The target was a C1q domain-containing protein from Astyanax mexicanus.

Target sequence: ITILRMLMVCMCCSTGQTSIKTKHALSCVTVRPKVAFSAGIGPPQRILGPFNAETNLIYSKVLTNIGGAYNSHTGVFTAPVRGIYYIRFTGSEYGNTSNNIGVNLYKNEQILMHLGENGSDGLAKHISSGVTLELEAGDVVYTRLPEHYVLWGGPGFRTSFSGFLIFPM

Starting minibinder sequence: LNGRKLSAAENQAYAEEAIAEYVRRAEGGEDTNQYIIEVGDKYEDYPEVFDIFIKLKNAYIRAQ

This is the structural model for those sequences.
């Protein structure tokens, strides 16, 4: 009886049938994890940087953190499930400086993307880009301010970091 | 400013007041980045004013 029930569950895992239905069919009926975040640098209004070393950016003003995968104290998004994610950065700079603006977007220990704009004309600038990523559970995504770069910080989400799970895999 | 919605003309007028002060400080050798931050604080709830101010600031810088 118990052995038969375990075998039916195993066959469901293989075939999608039922007791089969109770365990493997539940695996086959997609649970849709809810994962989305949007965060800005947060107050006060300021020019972030320049710094003499690459610096982690902490987006402490959270608009959205469904699923709790973004840590507003470290600036780190951790993928809770394997899947395809969309990640987006928006940055601005309004100060009268000639520093470049931008970020390095990291997955784990590796730069995936440098997004930047030359600052030598002293004009205000905005940059934004996004990427779709295949992430494993536990993969981390975050941004760092390159050495000698600047960004605008404040409560207005003019510099922000966002992402969401498109679909689990 | 108490959170009421501003007309387009009001947005423009506030931004023109801010740029006039920016120019006075810039030509007086003062810290213009600190003033830009002050404008950001003052118009935190009125992003249209700040955006017009920044456009005017860029025009001033281009003319230098």
């Amino acid at each position: 009886i118990t052995i038969l029930r375990m075998l039916m569950v195993c066959m469901c895992c293989s075939t999608g049938q039922t007791s089969i239905k109770t365990k493997h069919a539940l695996s086959c009926v997609t649970v849709r994890p809810k994962v989305a975040f949007s965060a800005g640098i947060g107050p006060p209004q300021r020019i972030l940087g320049p710094f003499n070393a690459e610096t982690n950016l902490i987006y402490s003003k959270v608009l959205t953190n469904i699923g709790g995968a973004y840590n507003s104290h470290t600036g780190v998004f951790t993928a809770p499930v394997r899947g395809i994610y969309y990640i987006r950065f928006t940055g601005s700079e309004y100060g009268n400086t000639s520093n470049n603006i931008g970020v390095n977007l990291y997955k784990n220990e590796q730069i995936l993307m440098h997004l930047g704009e030359n600052g030598s004309d002293g004009l205000a600038k905005h940059i934004s880009s996004g990427v779709t990523l295949e992430l494993e559970a536990g993969d981390v995504v975050y941004t760092r301010l390159p050495e000698h770069y600047v960004l605008w910080g404040g409560p207005g989400f003019r510099t922000s970091f966002s992402g969401f799970l498109i679909f689990p895999m | 400013l108490n959170g009421r919605k501003l007309s387009a003309a009001e947005n423009q007028a506030y931004a023109e007041e801010a740029i006039a002060e920016y120019v006075r400080r810039a030509e007086g050798g003062e810290d213009t980045n600190q003033y830009i931050i002050e404008v950001g604080d003052k118009y935190e709830d009125y992003p249209e004013v700040f955006d017009i101010f920044i456009k005017l600031k860029n025009a001033y810088i281009r003319a230098q």

All structures and binding outcomes described here were estimated by computation, and none was measured.

## Mutant 1: positions 50 and 51

For binding to the target, p.Phe50Thr with p.Asp51Asn was predicted to be strongly detrimental. In the binder's third helix, Phe50 had rested against target Tyr94, Trp152 and Arg158, while Asp51 formed a salt bridge with that arginine. The mutant had no reliable placement, plausibly because it gave up both an aromatic ring and a complementary charge. The starting sequence remained the working design.

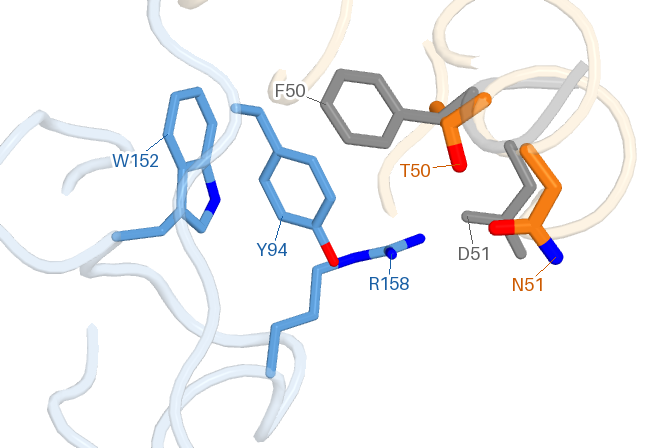
p.Phe50Thr and p.Asp51Asn are laid onto the earlier pose near target Tyr94, Trp152 and Arg158, with old side chains gray, new ones orange and target residues blue. Dashes in these pictures mark polar contacts in a single prediction; the text goes by what most predictions agree on, which may be fewer bonds.

## Mutant 2: positions 40 and 54

The next mutant combined p.Gly40Ser and p.Ile54Tyr, and was modelled as a far looser binder than the working design. The backbone of Gly40, in the second helix, had hydrogen-bonded to target Gln45, and Ile54 had lain against target Tyr94. A bulky ring or a new hydroxyl may have fitted poorly, but no dependable pose emerged to distinguish these possibilities.

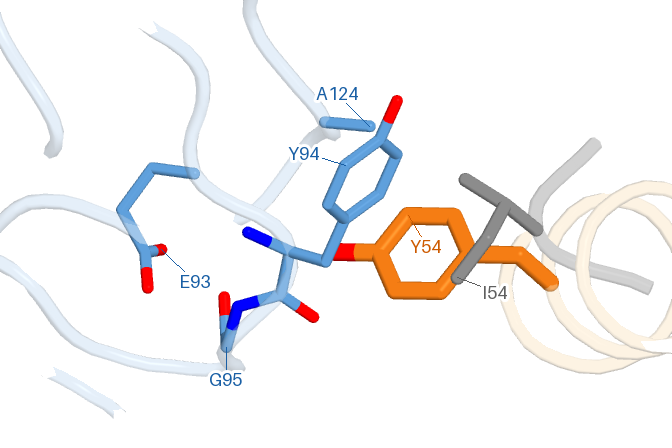
p.Ile54Tyr is shown with target Glu93, Tyr94, Gly95 and Ala124.

## Mutant 3: positions 37 and 61

With p.Ile37Asp and p.Ile61Leu, predicted affinity sank far below that of the working design. Ile37 had nestled against target Gln45, Arg46 and Trp152, and Ile61 against target Leu123. The mutant could not be placed with confidence. Putting a carboxylate against the tryptophan seemed the likelier cost, although neither change was tested alone.

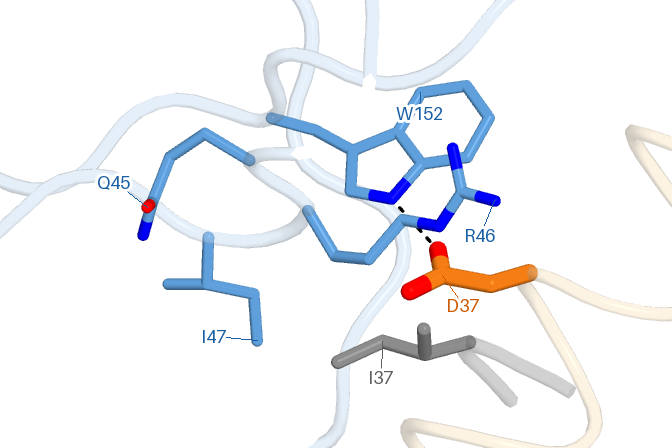
p.Ile37Asp is shown with target Gln45, Arg46, Ile47 and Trp152.

## Mutant 4: positions 37 and 51

Under p.Ile37Met and p.Asp51Ser, computed binding was much worse, and the pose was again uncertain. Methionine kept position 37 hydrophobic but lacked isoleucine's compact, branched shape, while serine could not form the salt bridge to target Arg158. Either might have been responsible.

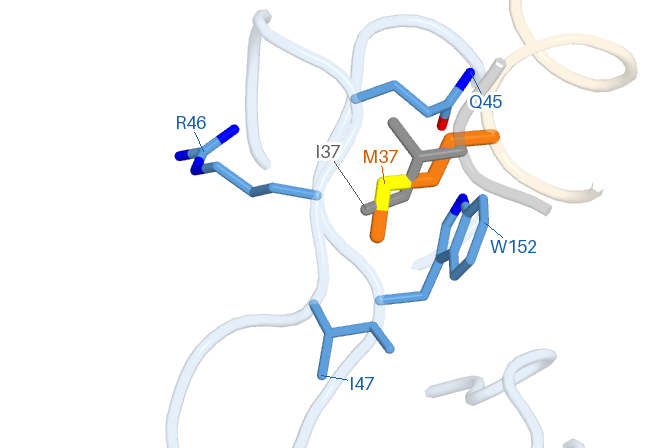
p.Ile37Met is shown with target Gln45, Arg46, Ile47 and Trp152.

## Mutant 5: positions 33 and 57

The form carrying p.Asn33Asp and p.Lys57Arg was expected to grip the target about as tightly as the working design. Asp33 kept the asparagine's contacts with target Ile47 and Gly95 but lost those with target Asn96, including a hydrogen bond to its backbone. Arg57 bonded to the backbone of target Gly122, whereas Lys57 had reached that of target Tyr94. These polar contacts appeared adaptable, and neither change was kept.

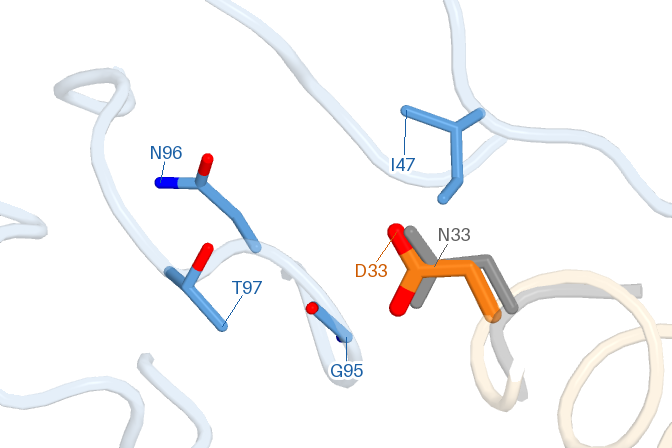
p.Asn33Asp is shown with target Ile47, Gly95, Asn96 and Thr97.

## Mutant 6: positions 58 and 61

Together, p.Asn58Asp and p.Ile61Lys were predicted to be beneficial. Like the asparagine, Asp58 touched target Leu123 and hydrogen-bonded to the backbone of target Ala124. Lys61 lay against target Gly122, where Ile61 had met Leu123. A carboxylate may accept a backbone hydrogen bond more strongly than an amide, and opposite charges one turn apart could also have steadied the helix. This mutant became the working design.

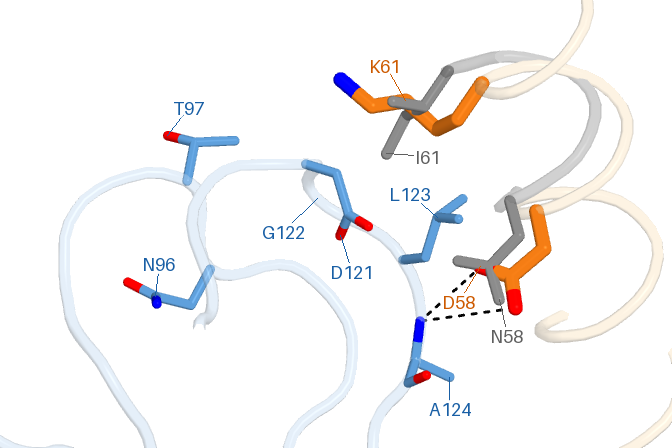
p.Ile61Lys and p.Asn58Asp are shown with target Asn96, Thr97 and the Asp121 to Ala124 loop.

## Mutant 7: positions 33 and 51

Pairing p.Asn33Arg with p.Asp51Trp gave a much looser predicted binder. Arg33 retained target Ile47 and Gly95 and added contact with target Asn96. Trp51, however, merely grazed target His126, and the salt bridge to target Arg158 was gone. The missing charge pair was the more plausible cause.

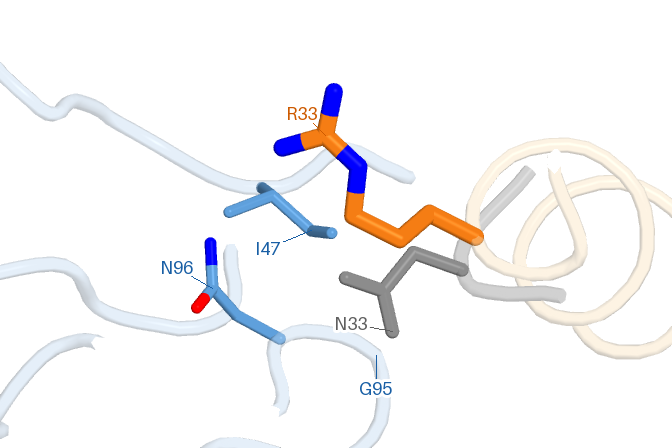
p.Asn33Arg is shown with target Ile47, Gly95 and Asn96.

## Mutant 8: positions 33 and 37

The computed affinity of the p.Asn33Gln and p.Ile37Val mutant stayed about level with the working design. Gln33 preserved the contacts with target Ile47 and Gly95. The shorter Val37 lost target Arg46 but still met target Gln45, Ile47 and Trp152, suggesting that a branched hydrophobic side chain sufficed there. Neither change was carried forward.

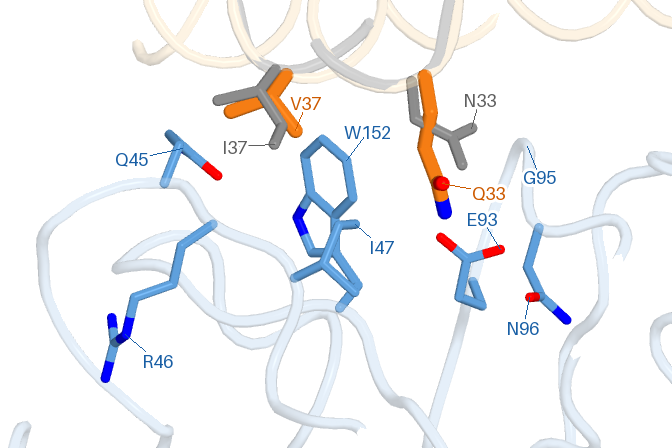
p.Ile37Val and p.Asn33Gln are shown with target Gln45, Arg46, Ile47, Glu93, Gly95, Asn96 and Trp152.

## Mutant 9: positions 33 and 58

Under p.Asn33Gln and p.Asp58Asn, modelled binding was far worse. Gln33 now touched only target Ile47, while Asn58 kept the aspartate's contacts with target Leu123 and Ala124. The contacts did little to explain so large a drop. Since Gln33 had just been tolerated, suspicion fell on the lost charge at position 58.

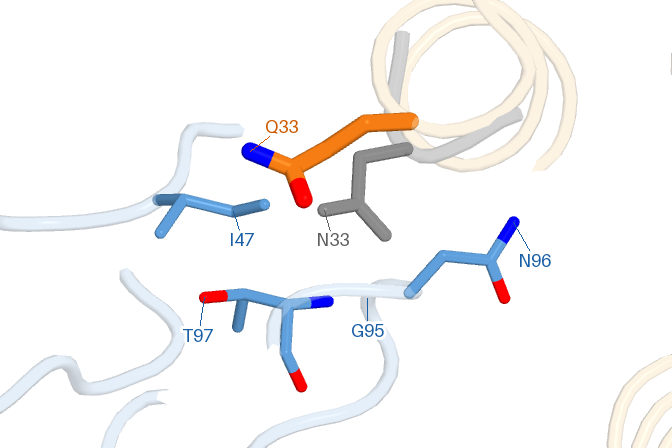
p.Asn33Gln is shown with target Ile47, Gly95, Asn96 and Thr97.

## Mutant 10: positions 1 and 58

The form with p.Leu1Val and p.Asp58Asn was predicted to grip the target much less tightly. Neither leucine nor valine at the binder's N-terminus made a lasting target contact, and Asn58 again matched the aspartate's contacts. This second loss strengthened the inference that the charge of Asp58 mattered, at least with Lys61 beside it.

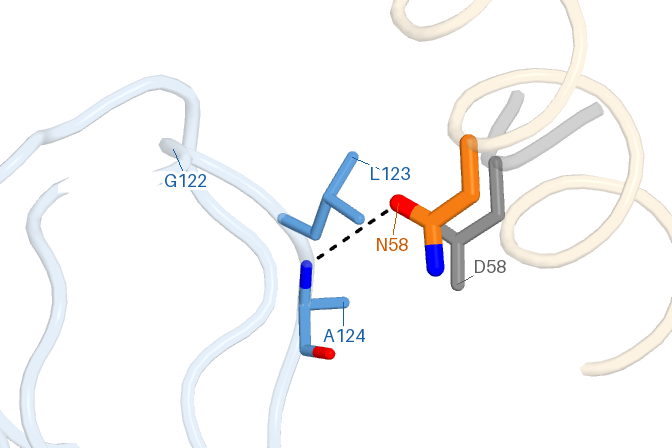
p.Asp58Asn is shown with target Gly122, Leu123 and Ala124.

## Mutant 11: positions 3 and 40

For binding to the target, p.Gly3Lys with p.Gly40Ala was computed to be beneficial. Position 3, in a loop, made no steady target contact before or after. Ala40 exchanged the glycine's backbone hydrogen bond for packing against target Gln45 and Trp152. Its methyl group probably filled a small gap and favored the helix, although the two changes were not separated.

The gain came despite Ile36 parting from target Tyr94, Ile37 leaving target Ile47, and Lys57 losing its bond to the target Tyr94 backbone. Both changes entered the working design.

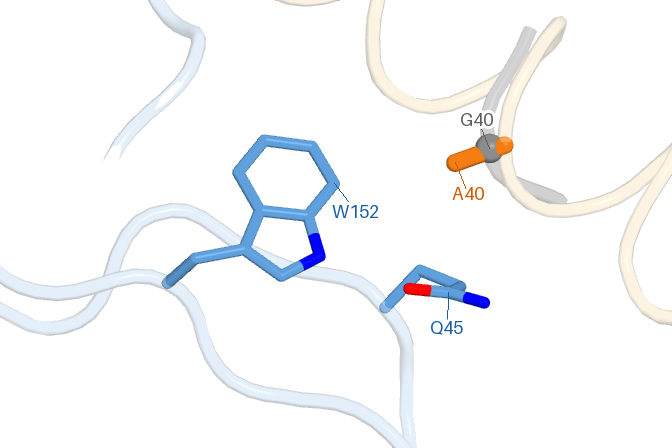
p.Gly40Ala is shown with target Gln45 and Trp152.

## Mutant 12: positions 50 and 61

The combination of p.Phe50Gln and p.Lys61Leu was modelled as a far looser binder, and it adopted a different pose. Gln50 met target Gln110 instead of Tyr94, Trp152 and Arg158, while Leu61 met target Ala53 and Glu147 instead of Gly122 and Leu123. As in the first mutant, losing the phenyl ring may have removed an anchor.

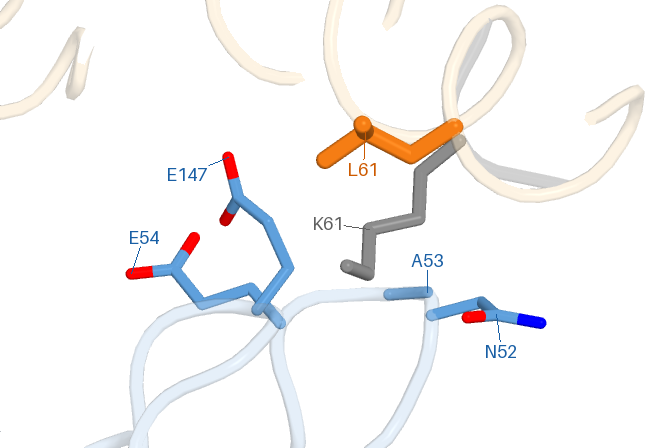
p.Lys61Leu is shown with target Asn52, Ala53, Glu54 and Glu147, the old binder laid onto the new pose.

## Mutant 13: positions 32 and 51

With p.Thr32Glu and p.Asp51Leu, expected affinity fell below that of the working design. Glu32 preserved the threonine's hydrogen bond to target Asn96, but Leu51 made no stable contact, forfeiting the salt bridge to target Arg158. Lys61 also left target Gly122 and Leu123. New hydrogen bonds from Lys57 to target Tyr94 and Asn96 apparently did not compensate.

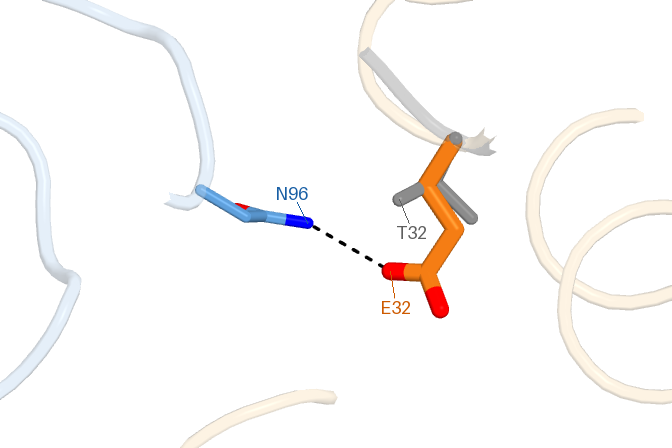
p.Thr32Glu is shown with target Asn96.

## Mutant 14: positions 58 and 61

Under p.Asp58Ser and p.Lys61Ile, predicted binding was worse. Ser58 only brushed target Leu123 and Ala124, probably being too short to keep the backbone hydrogen bond. Ile61 held target Leu123 but lost target Gly122. Lys57 again gained hydrogen bonds to target Tyr94 and Asn96 without offsetting the loss.

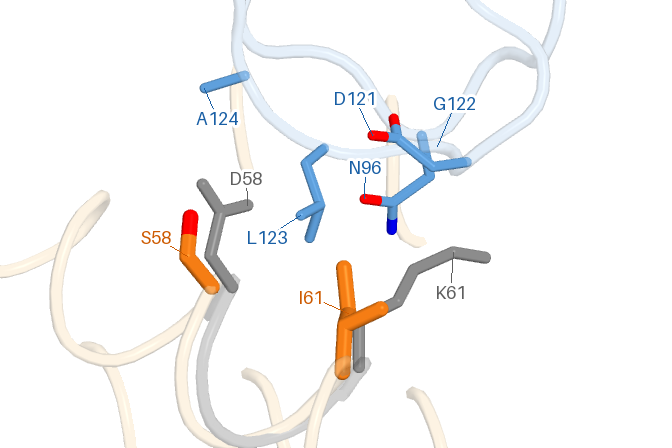
p.Lys61Ile and p.Asp58Ser are shown with target Asn96 and the Asp121 to Ala124 loop.

## Mutant 15: positions 32 and 59

The form bearing p.Thr32Val and p.Ala59Asp was computed to grip about as tightly as the working design. Val32, shaped like threonine but lacking its hydroxyl, leaned on target Asn96 without the hydrogen bond, which therefore seemed dispensable. Position 59 made no steady target contact in either form, and Lys61 slipped off target Gly122. Neither change was retained.

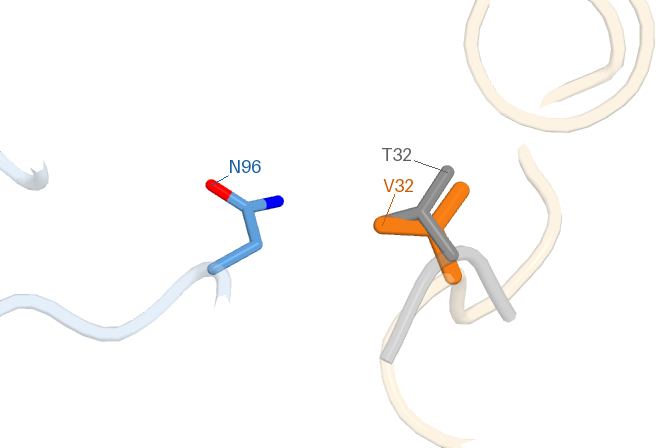
p.Thr32Val is shown with target Asn96.

## Mutant 16: positions 40 and 41

For binding to the target, p.Ala40Gly with p.Asp41Pro was predicted to be severely detrimental. Gly40 lost target Trp152 and scarcely reached target Gln45, which Pro41 touched as the aspartate had. The contacts given up in mutant 11 by Ile36, Ile37 and Lys57 returned. Besides removing the methyl packing, adjacent glycine and proline probably destabilized the end of the second helix.

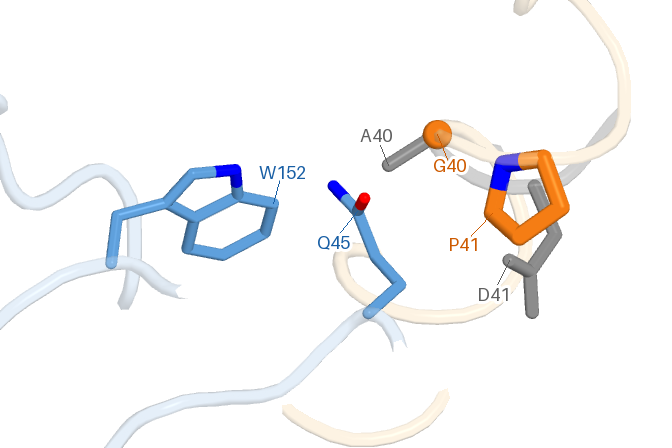
p.Ala40Gly and p.Asp41Pro are shown with target Gln45 and Trp152.

## The final design

Mutant 11 was the best overall, carrying p.Gly3Lys, p.Gly40Ala, p.Asn58Asp and p.Ile61Lys. It had a confidently modelled interface and was predicted to bind far better than the starting design.

Final sequence: LNKRKLSAAENQAYAEEAIAEYVRRAEGGEDTNQYIIEVADKYEDYPEVFDIFIKLKDAYKRAQ

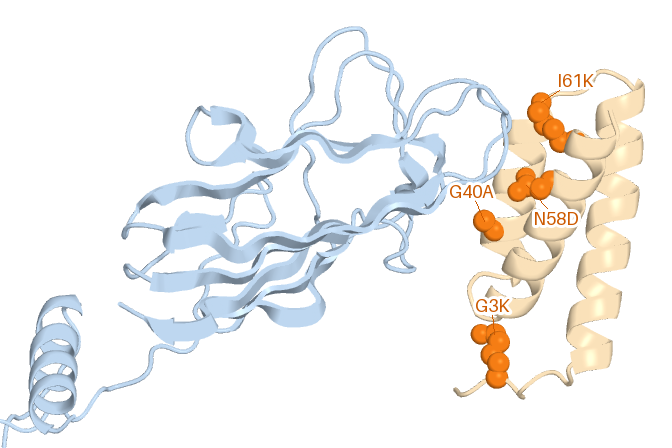
The final complex is shown with the target pale blue, the binder pale orange and side chains that differ from the start as orange spheres.

## What the target favored

The predictions favored hydrophobic packing around target Trp152 and Tyr94. The binder supplied it through Ile36 and Ile54, a branched isoleucine or valine at 37, a small alanine at 40 and an aromatic phenylalanine at 50. They also favored two aspartates: Asp51 paired with target Arg158, and Asp58 bonded to the backbone of target Ala124, with Lys61 alongside against target Gly122 and Leu123. Binder positions 32, 33 and 57 appeared more forgiving.

Because changes came in pairs, individual contributions remained inferences. Even so, the predictions argued against removing either aspartate's charge, putting a polar residue at 50, or placing aspartate or methionine at 37. They also disfavored serine at 40 combined with tyrosine at 54, and glycine followed by proline at 40 and 41.